Target, an Alba-like domain-containing DNA/RNA-binding protein from Nitrososphaerota: MSYAMSALIQLTHSGEIIIKARGLSISRAVDVAEIVTKRLGNGAYDIKDIKIDTEKLGTGDEIRSVSTIDIVVAKK

Starting nanobody: QVQLVESGGALVQPGGSLRLSCAASGFIFRTAITRWYRQAPGKEREWVAGMVGEIIIISYEDSVKGRFTISRDDARNTVYLQMNSLKPEDTAVYYCNVKGKGEYWGQGTQVTVSS

The site combines a target strand (Glu16 to Ala21) with helical residues including Tyr3, Ser6, Gln10 and Arg28. The nanobody meets it mainly through CDR2, whose Ile56 and Ile58 pair backbone to backbone with target Lys20 and Ile18.

All structures and outcomes here, whether binding rises, falls or holds, are computational predictions rather than measurements. Numbering is sequential along each chain, not by an antibody scheme. Substitutions are always in the binder, and each mutant is built from and compared with the reference, the best design so far.

## Mutant 1

Q: CDR2 residues Gly50 and Gly53 only graze target Gln10 and Tyr3, respectively. What does p.Gly50Thr + p.Gly53Asp do?

A: It scores far below the starting design, which remains the reference. No reliable bound arrangement emerges. One of these glycines may allow a tight fit or an unusual backbone bend, but the pair cannot show which.

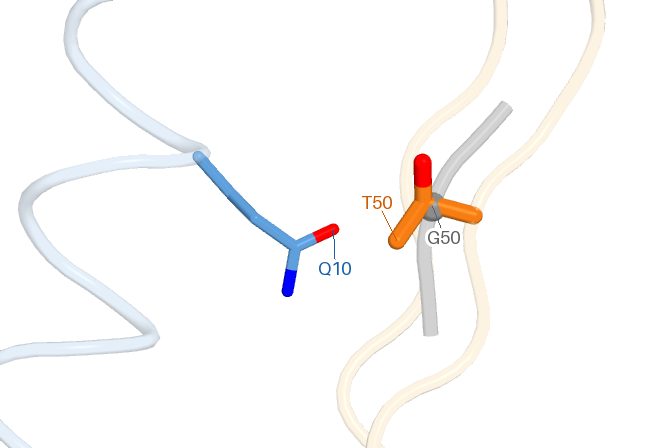
p.Gly50Thr beside target Gln10, with the old side chain in gray, the new one in orange and target residues in blue. The close-ups each come from a single predicted structure, whose polar contacts are dashed; the description keeps to bonds found in a majority of the models.

## Mutant 2

Q: Ile33 in CDR1 brushes target Ser6, Gly50 brushes target Gln10, and Ile56 bonds through its backbone to target Lys20. How does p.Ile33Leu + p.Gly50Asn + p.Ile56Ala fare?

A: It is predicted to stabilize the complex and becomes the reference. Leu33 has no lasting target contact, Asn50 stays at the edge of Gln10, and Ala56 keeps the backbone bond. These contacts do not explain the gain, though they suggest that strand pairing needs no large side chain at 56.

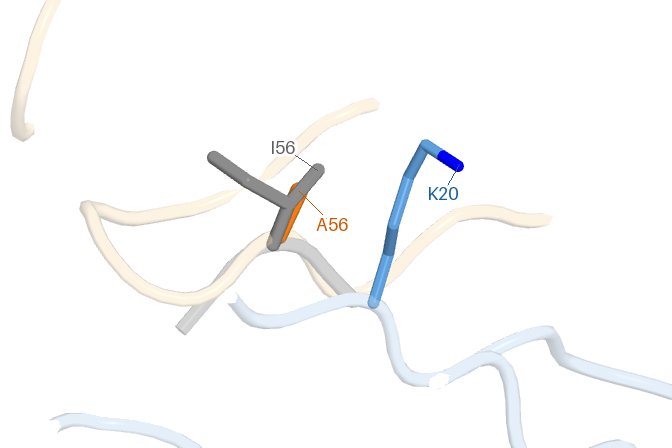
p.Ile56Ala beside target Lys20.

## Mutant 3

Q: Gly53 lies at the fringe of target Tyr3, while Ile55 nestles among target Tyr3, Ala21, Arg28 and Ala29. What follows from p.Gly53Met + p.Ile55Phe?

A: The calculation strongly disfavors it and cannot place the binder with confidence. A phenyl ring may overfill the space at 55, or methionine may strain the loop at 53.

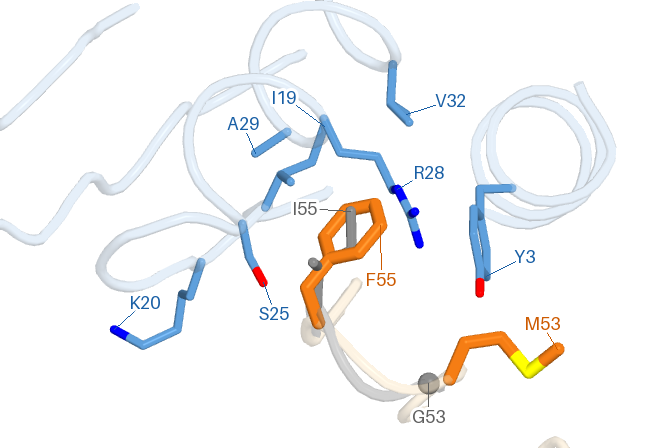
p.Ile55Phe and p.Gly53Met with target residues including Tyr3, Arg28, Ala29 and Val32.

## Mutant 4

Q: Val52 in CDR2 skims target Ser6 and Gln10, and Ile55 sits between target Tyr3 and the Arg28 helix. What is expected of p.Val52Phe + p.Ile55Ser?

A: This mutant is expected to be a weaker binder and is set aside. Phe52 rests against target Tyr3 and Ser6, while Ser55 trades its packing for a hydrogen bond to Arg28. Binder Ile57 gains packing but loses its backbone bond to target Gln10. Plausibly, a polar bond is poor compensation for the nonpolar surface removed at 55.

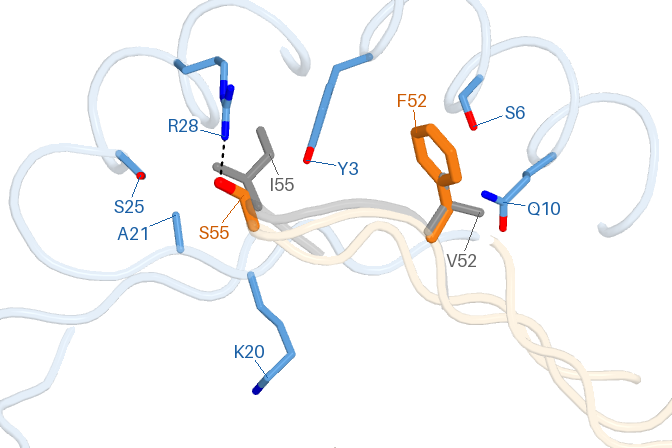
p.Ile55Ser and p.Val52Phe with target residues including Tyr3, Ser6 and Arg28.

## Mutant 5

Q: Gly53 is in slight contact with target Tyr3, and Ser59 in CDR2 hydrogen-bonds to target Gln10. How does p.Gly53Ala + p.Ser59Tyr compare?

A: It is predicted to be very harmful, leaving no trustworthy model of the complex. Tyrosine keeps a hydroxyl but holds it much farther from the backbone, probably too far to replace serine's. Ala53 may share the blame.

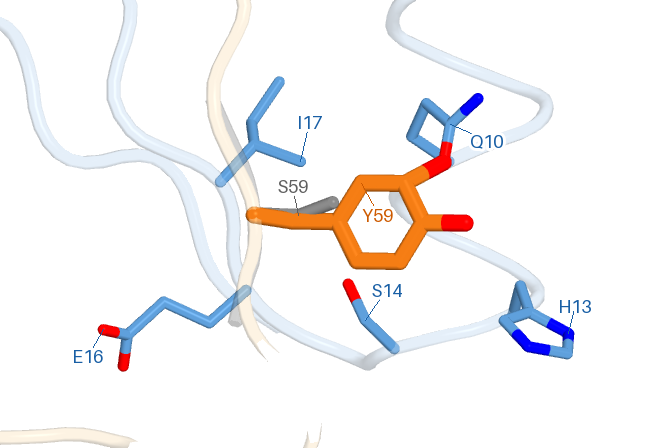
p.Ser59Tyr with target Gln10, His13, Ser14, Glu16 and Ile17.

## Mutant 6

Q: Ile55 contacts target Tyr3, Ala21, Arg28 and Ala29, and Ser59 bonds to target Gln10. What happens with p.Ile55Val + p.Ser59Leu?

A: The mutant scores far below the reference, and its placement is uncertain. Valine removes just one carbon, whereas leucine adds bulk and cannot make a side-chain hydrogen bond. That makes position 59 the likelier cause.

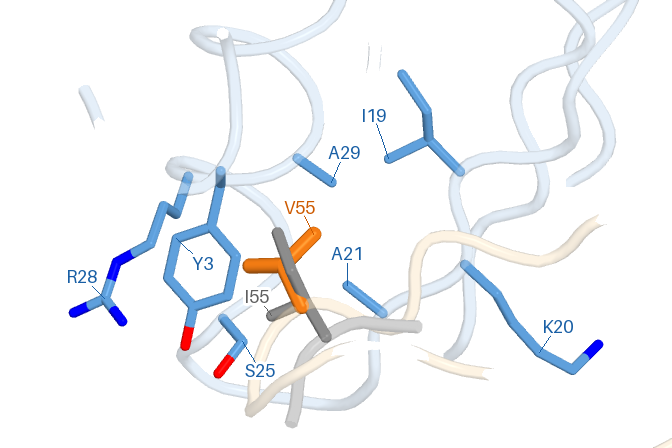
p.Ile55Val with target residues including Tyr3, Ala21, Arg28 and Ala29.

## Mutant 7

Q: Gly53 borders target Tyr3. Ile57 in CDR2 lies against target Tyr3, Ala7 and Ile17, with a backbone bond to Gln10. What does p.Gly53Leu + p.Ile57Lys do?

A: It is predicted to destabilize the complex severely, and no dependable binding mode is found. Lysine would bring a charge into a largely nonpolar groove, which is probably costly, although the loss of Gly53 could also contribute.

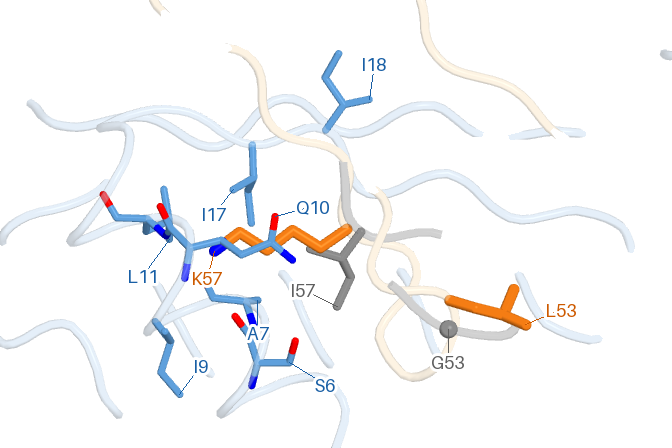
p.Ile57Lys and p.Gly53Leu laid onto the earlier design's pose, with target residues including Ala7, Gln10 and Ile17.

## Mutant 8

Q: Gly53 just reaches target Tyr3, and Ala56 pairs with the backbone of target Lys20. How is p.Gly53Ala + p.Ala56Pro judged?

A: It is disfavored by the calculation, so the reference stands. Ala53 makes no persistent contact, while Pro56 keeps a backbone bond to Lys20 and also leans on it. Binder Asn50 gains a bond to target Gln10, but binder Glu54 and Ile57 lose their backbone bonds to target Tyr3 and Gln10. Both substitutions restrict the backbone, which may pull the loop out of position.

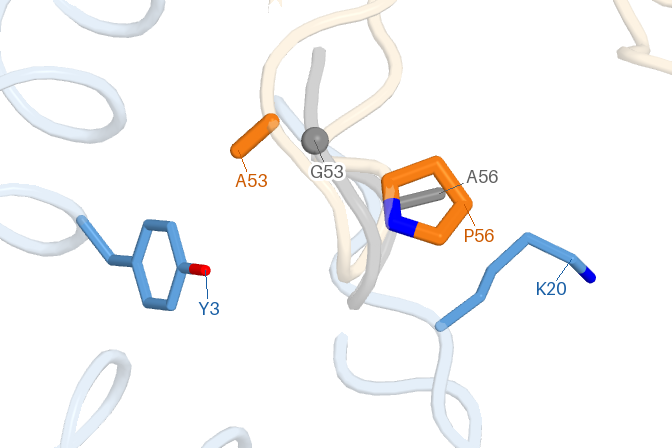
p.Ala56Pro and p.Gly53Ala with target Tyr3 and Lys20.

## Mutant 9

Q: Ile58 pairs with the backbone of target Ile18 and rests on Lys20, while Ser59 bonds to target Gln10. What comes of p.Ile58Val + p.Ser59Asn?

A: It scores below the reference and is dropped. Val58 preserves the old contacts, and Asn59 bonds to target Gln10 and Ser14 and lies against Ile17. Yet binder Glu54 and Ile57 again lose their backbone bonds. The larger residue at 59 may win local contacts at the cost of shifting the rest of CDR2.

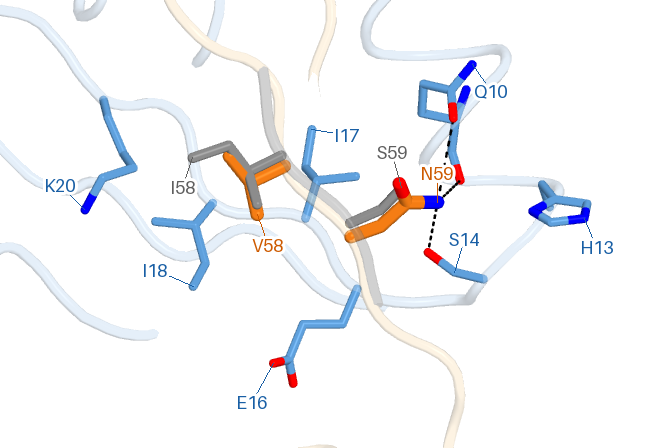
p.Ser59Asn and p.Ile58Val with target residues including Gln10, Ser14, Ile18 and Lys20.

## Mutant 10

Q: Val52 makes only glancing contact with target Ser6 and Gln10, and Ile55 fits among target Tyr3, Ala21, Arg28 and Ala29. What about p.Val52Tyr + p.Ile55Val?

A: This is expected to be a much stronger binder and becomes the reference. Tyr52 lies against target Tyr3 and Ser6. Val55 keeps isoleucine's partners, adds target Ser25 and forms a backbone bond to Tyr3, while binder Ile57 now reaches target Ile19.

The ring probably covers surface that Val52 could not, while Val55 retains the packing that Ser55 lacked, though neither substitution is tested alone. The result also strengthens the case against Leu59 in mutant 6.

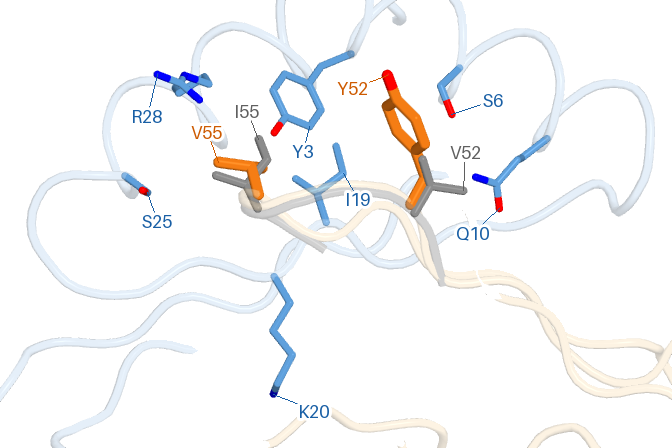
p.Ile55Val and p.Val52Tyr with target residues including Tyr3, Ser6, Ser25 and Arg28.

## Mutant 11

Q: Phe29 and Thr34 in CDR1 have no consistent contact with the target. What is the effect of p.Phe29Leu + p.Thr34Ser?

A: The pair is predicted to be helpful and is carried forward as the new reference. Neither new residue engages the target. Binder Trp47 and Asn50 gain packing against target Ser14 and Gln10, while framework Lys65 loses a bond to the Ser14 backbone. The benefit may come indirectly from how CDR2 is supported, but the contacts leave this open.

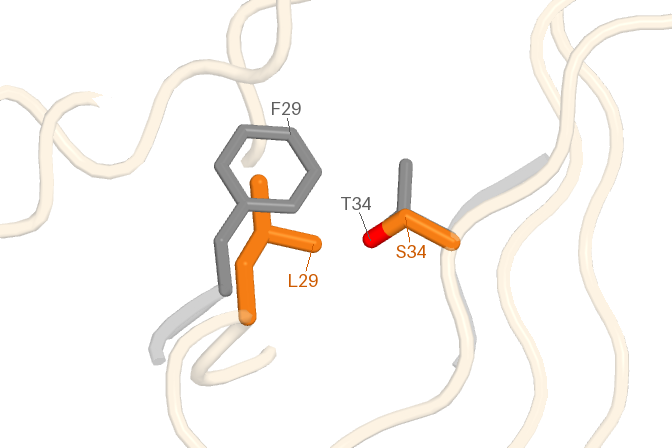
p.Phe29Leu and p.Thr34Ser, with no target residue close enough to be drawn.

## Mutant 12

Q: Ile57 now contacts target Ala7, Gln10, Ile17 and Ile19, and both it and Ser59 hydrogen-bond to Gln10. How does p.Ile57Leu + p.Ser59Thr fare?

A: It is predicted to destabilize the complex and is not kept. Leu57 stays in the groove and Thr59 touches target Ser14 and Ile17, but neither bonds to Gln10. Binder Trp47 and Asn50 also lose their recently gained packing. Side-chain shape seems to matter here even when the chemistry is conserved.

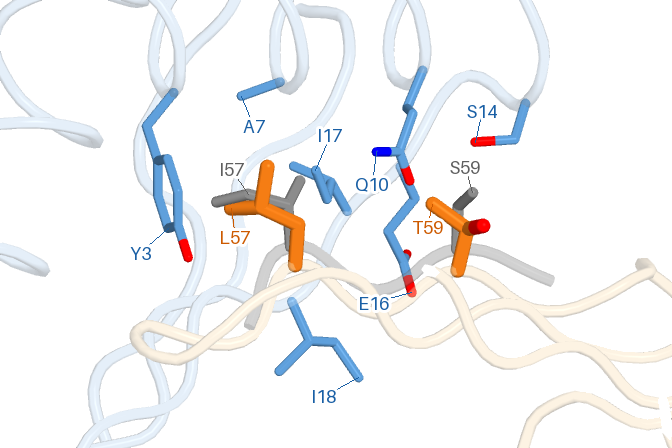
p.Ile57Leu and p.Ser59Thr with target residues including Ala7, Gln10, Ser14 and Ile17.

## Mutant 13

Q: In the current reference, Tyr52 covers target Met1, Tyr3 and Ser6 and bonds to the Met1 backbone. Ala56 pairs with target Lys20. What does p.Tyr52Phe + p.Ala56Gly do?

A: The calculation strongly disfavors it. Phe52 keeps Tyr3 and Ser6 but loses Met1, and Gly56 keeps its backbone bond. Binder Ile57 gains target Tyr3 but loses Ile17, and Ser59 loses its backbone bond to target Gln10. The missing hydroxyl may release an anchor, and glycine may loosen the strand. Their shares cannot be separated.

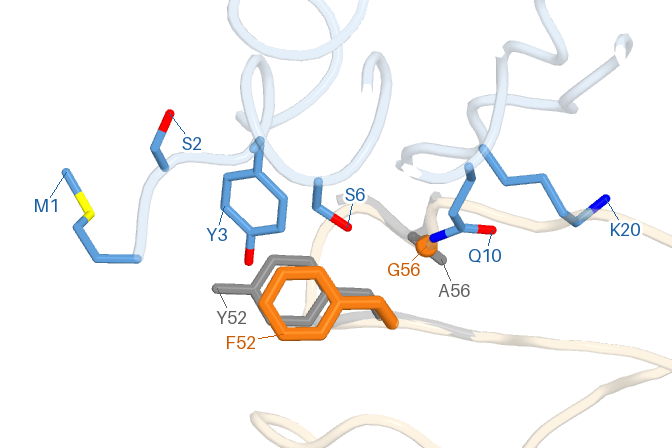
p.Tyr52Phe and p.Ala56Gly with target residues including Met1, Tyr3, Ser6 and Lys20.

## Mutant 14

Q: Asn50 rests against target Gln10, and Ala56 bonds to the backbone of target Lys20. What is the result of p.Asn50Gly + p.Ala56Glu?

A: It is predicted to be harmless but no real improvement, so the reference stays. Gly50 hardly reaches Gln10, and Glu56 keeps the backbone bond without forming a salt bridge to Lys20. Binder Leu33 and Arg35 pick up target contacts, while Ile57 and Ile58 shed some. Either both positions are tolerant or these changes offset each other.

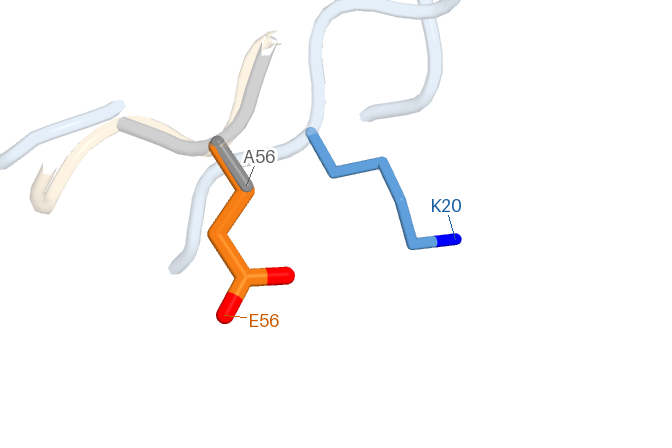
p.Ala56Glu beside target Lys20.

## Mutant 15

Q: Tyr52 lies over target Met1, Tyr3 and Ser6, and Ile57 fills the groove by target Ala7, Ile17 and Ile19. How does p.Tyr52His + p.Ile57Trp compare?

A: It scores far below the reference, with no convincing bound structure. Tryptophan is probably too large for the groove, and histidine may be too short to reach Met1.

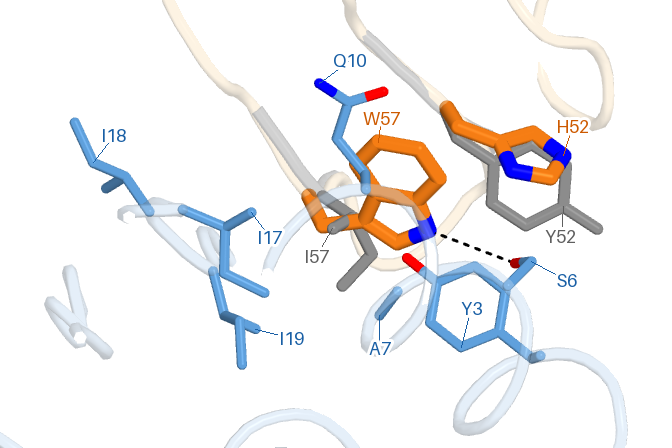
p.Ile57Trp and p.Tyr52His with target residues including Tyr3, Ser6, Ala7, Ile17 and Ile19.

## Mutant 16

Q: Ile57 occupies the groove, Ile58 pairs with target Ile18, and Ser59 bonds to target Gln10. What follows from p.Ile57Thr + p.Ile58Val + p.Ser59Arg?

A: The combination is predicted to be very harmful, and the model cannot settle on a complex. Threonine makes 57 smaller and more polar, and arginine may crowd Gln10. Val58 kept its contacts in mutant 9, so it is the least likely cause.

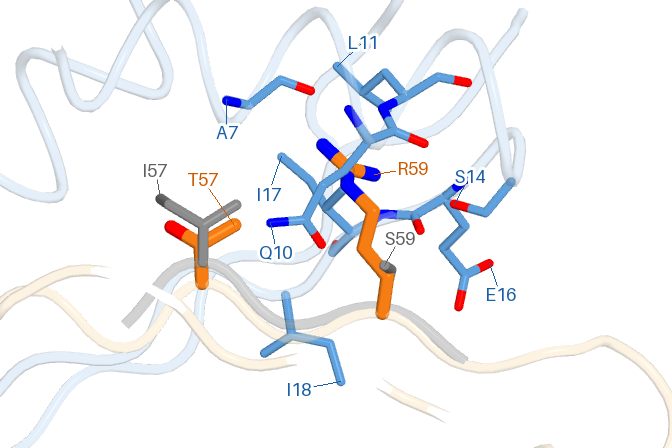
p.Ile57Thr and p.Ser59Arg laid onto the earlier design's pose, with target residues including Ala7, Gln10, Ser14 and Ile17.

## The best design and what the target prefers

Mutant 11 is the best overall, with a confidently modelled interface and much stronger predicted binding than the start. It carries p.Phe29Leu + p.Ile33Leu + p.Thr34Ser + p.Gly50Asn + p.Val52Tyr + p.Ile55Val + p.Ile56Ala.

Final sequence: QVQLVESGGALVQPGGSLRLSCAASGFILRTALSRWYRQAPGKEREWVANMYGEVAIISYEDSVKGRFTISRDDARNTVYLQMNSLKPEDTAVYYCNVKGKGEYWGQGTQVTVSS

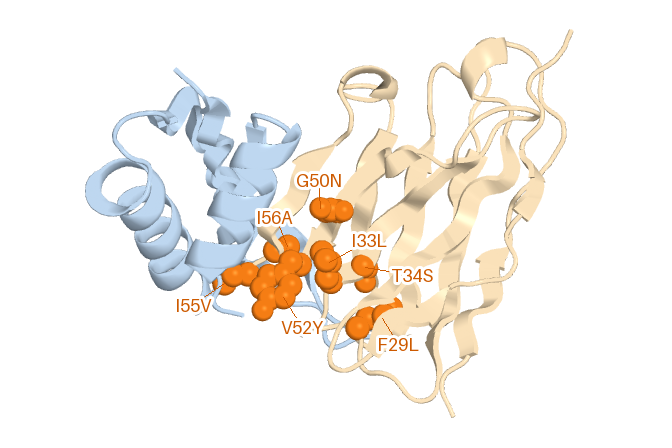
The final complex, with the target in pale blue, the binder in pale orange and side chains that differ from the start as orange spheres.

The predictions favor a CDR2 that pairs with the target strand through the backbones of 56 and 58, with framework Trp47 against target His13 and Ser14. On the helical side, they favor tyrosine at 52, reaching target Met1, Tyr3 and Ser6, together with a compact nonpolar valine at 55 against target Tyr3, Arg28 and Ala29. They also favor isoleucine at 57 in the groove of target Ala7, Ile17 and Ile19, and a small serine at 59 bonded to target Gln10. Positions 50 and 56 appear to allow more variety.

Every mutant that replaces Gly53, Ile57 or Ser59 is disfavored, as are those with serine or phenylalanine at 55, phenylalanine or histidine at 52, or proline or glycine at 56. None of these changes is tested alone, so each is a provisional warning. Overall, the predictions favor filling nonpolar space while preserving the backbone bonds to target Tyr3 and Gln10 over adding side-chain hydrogen bonds at their expense.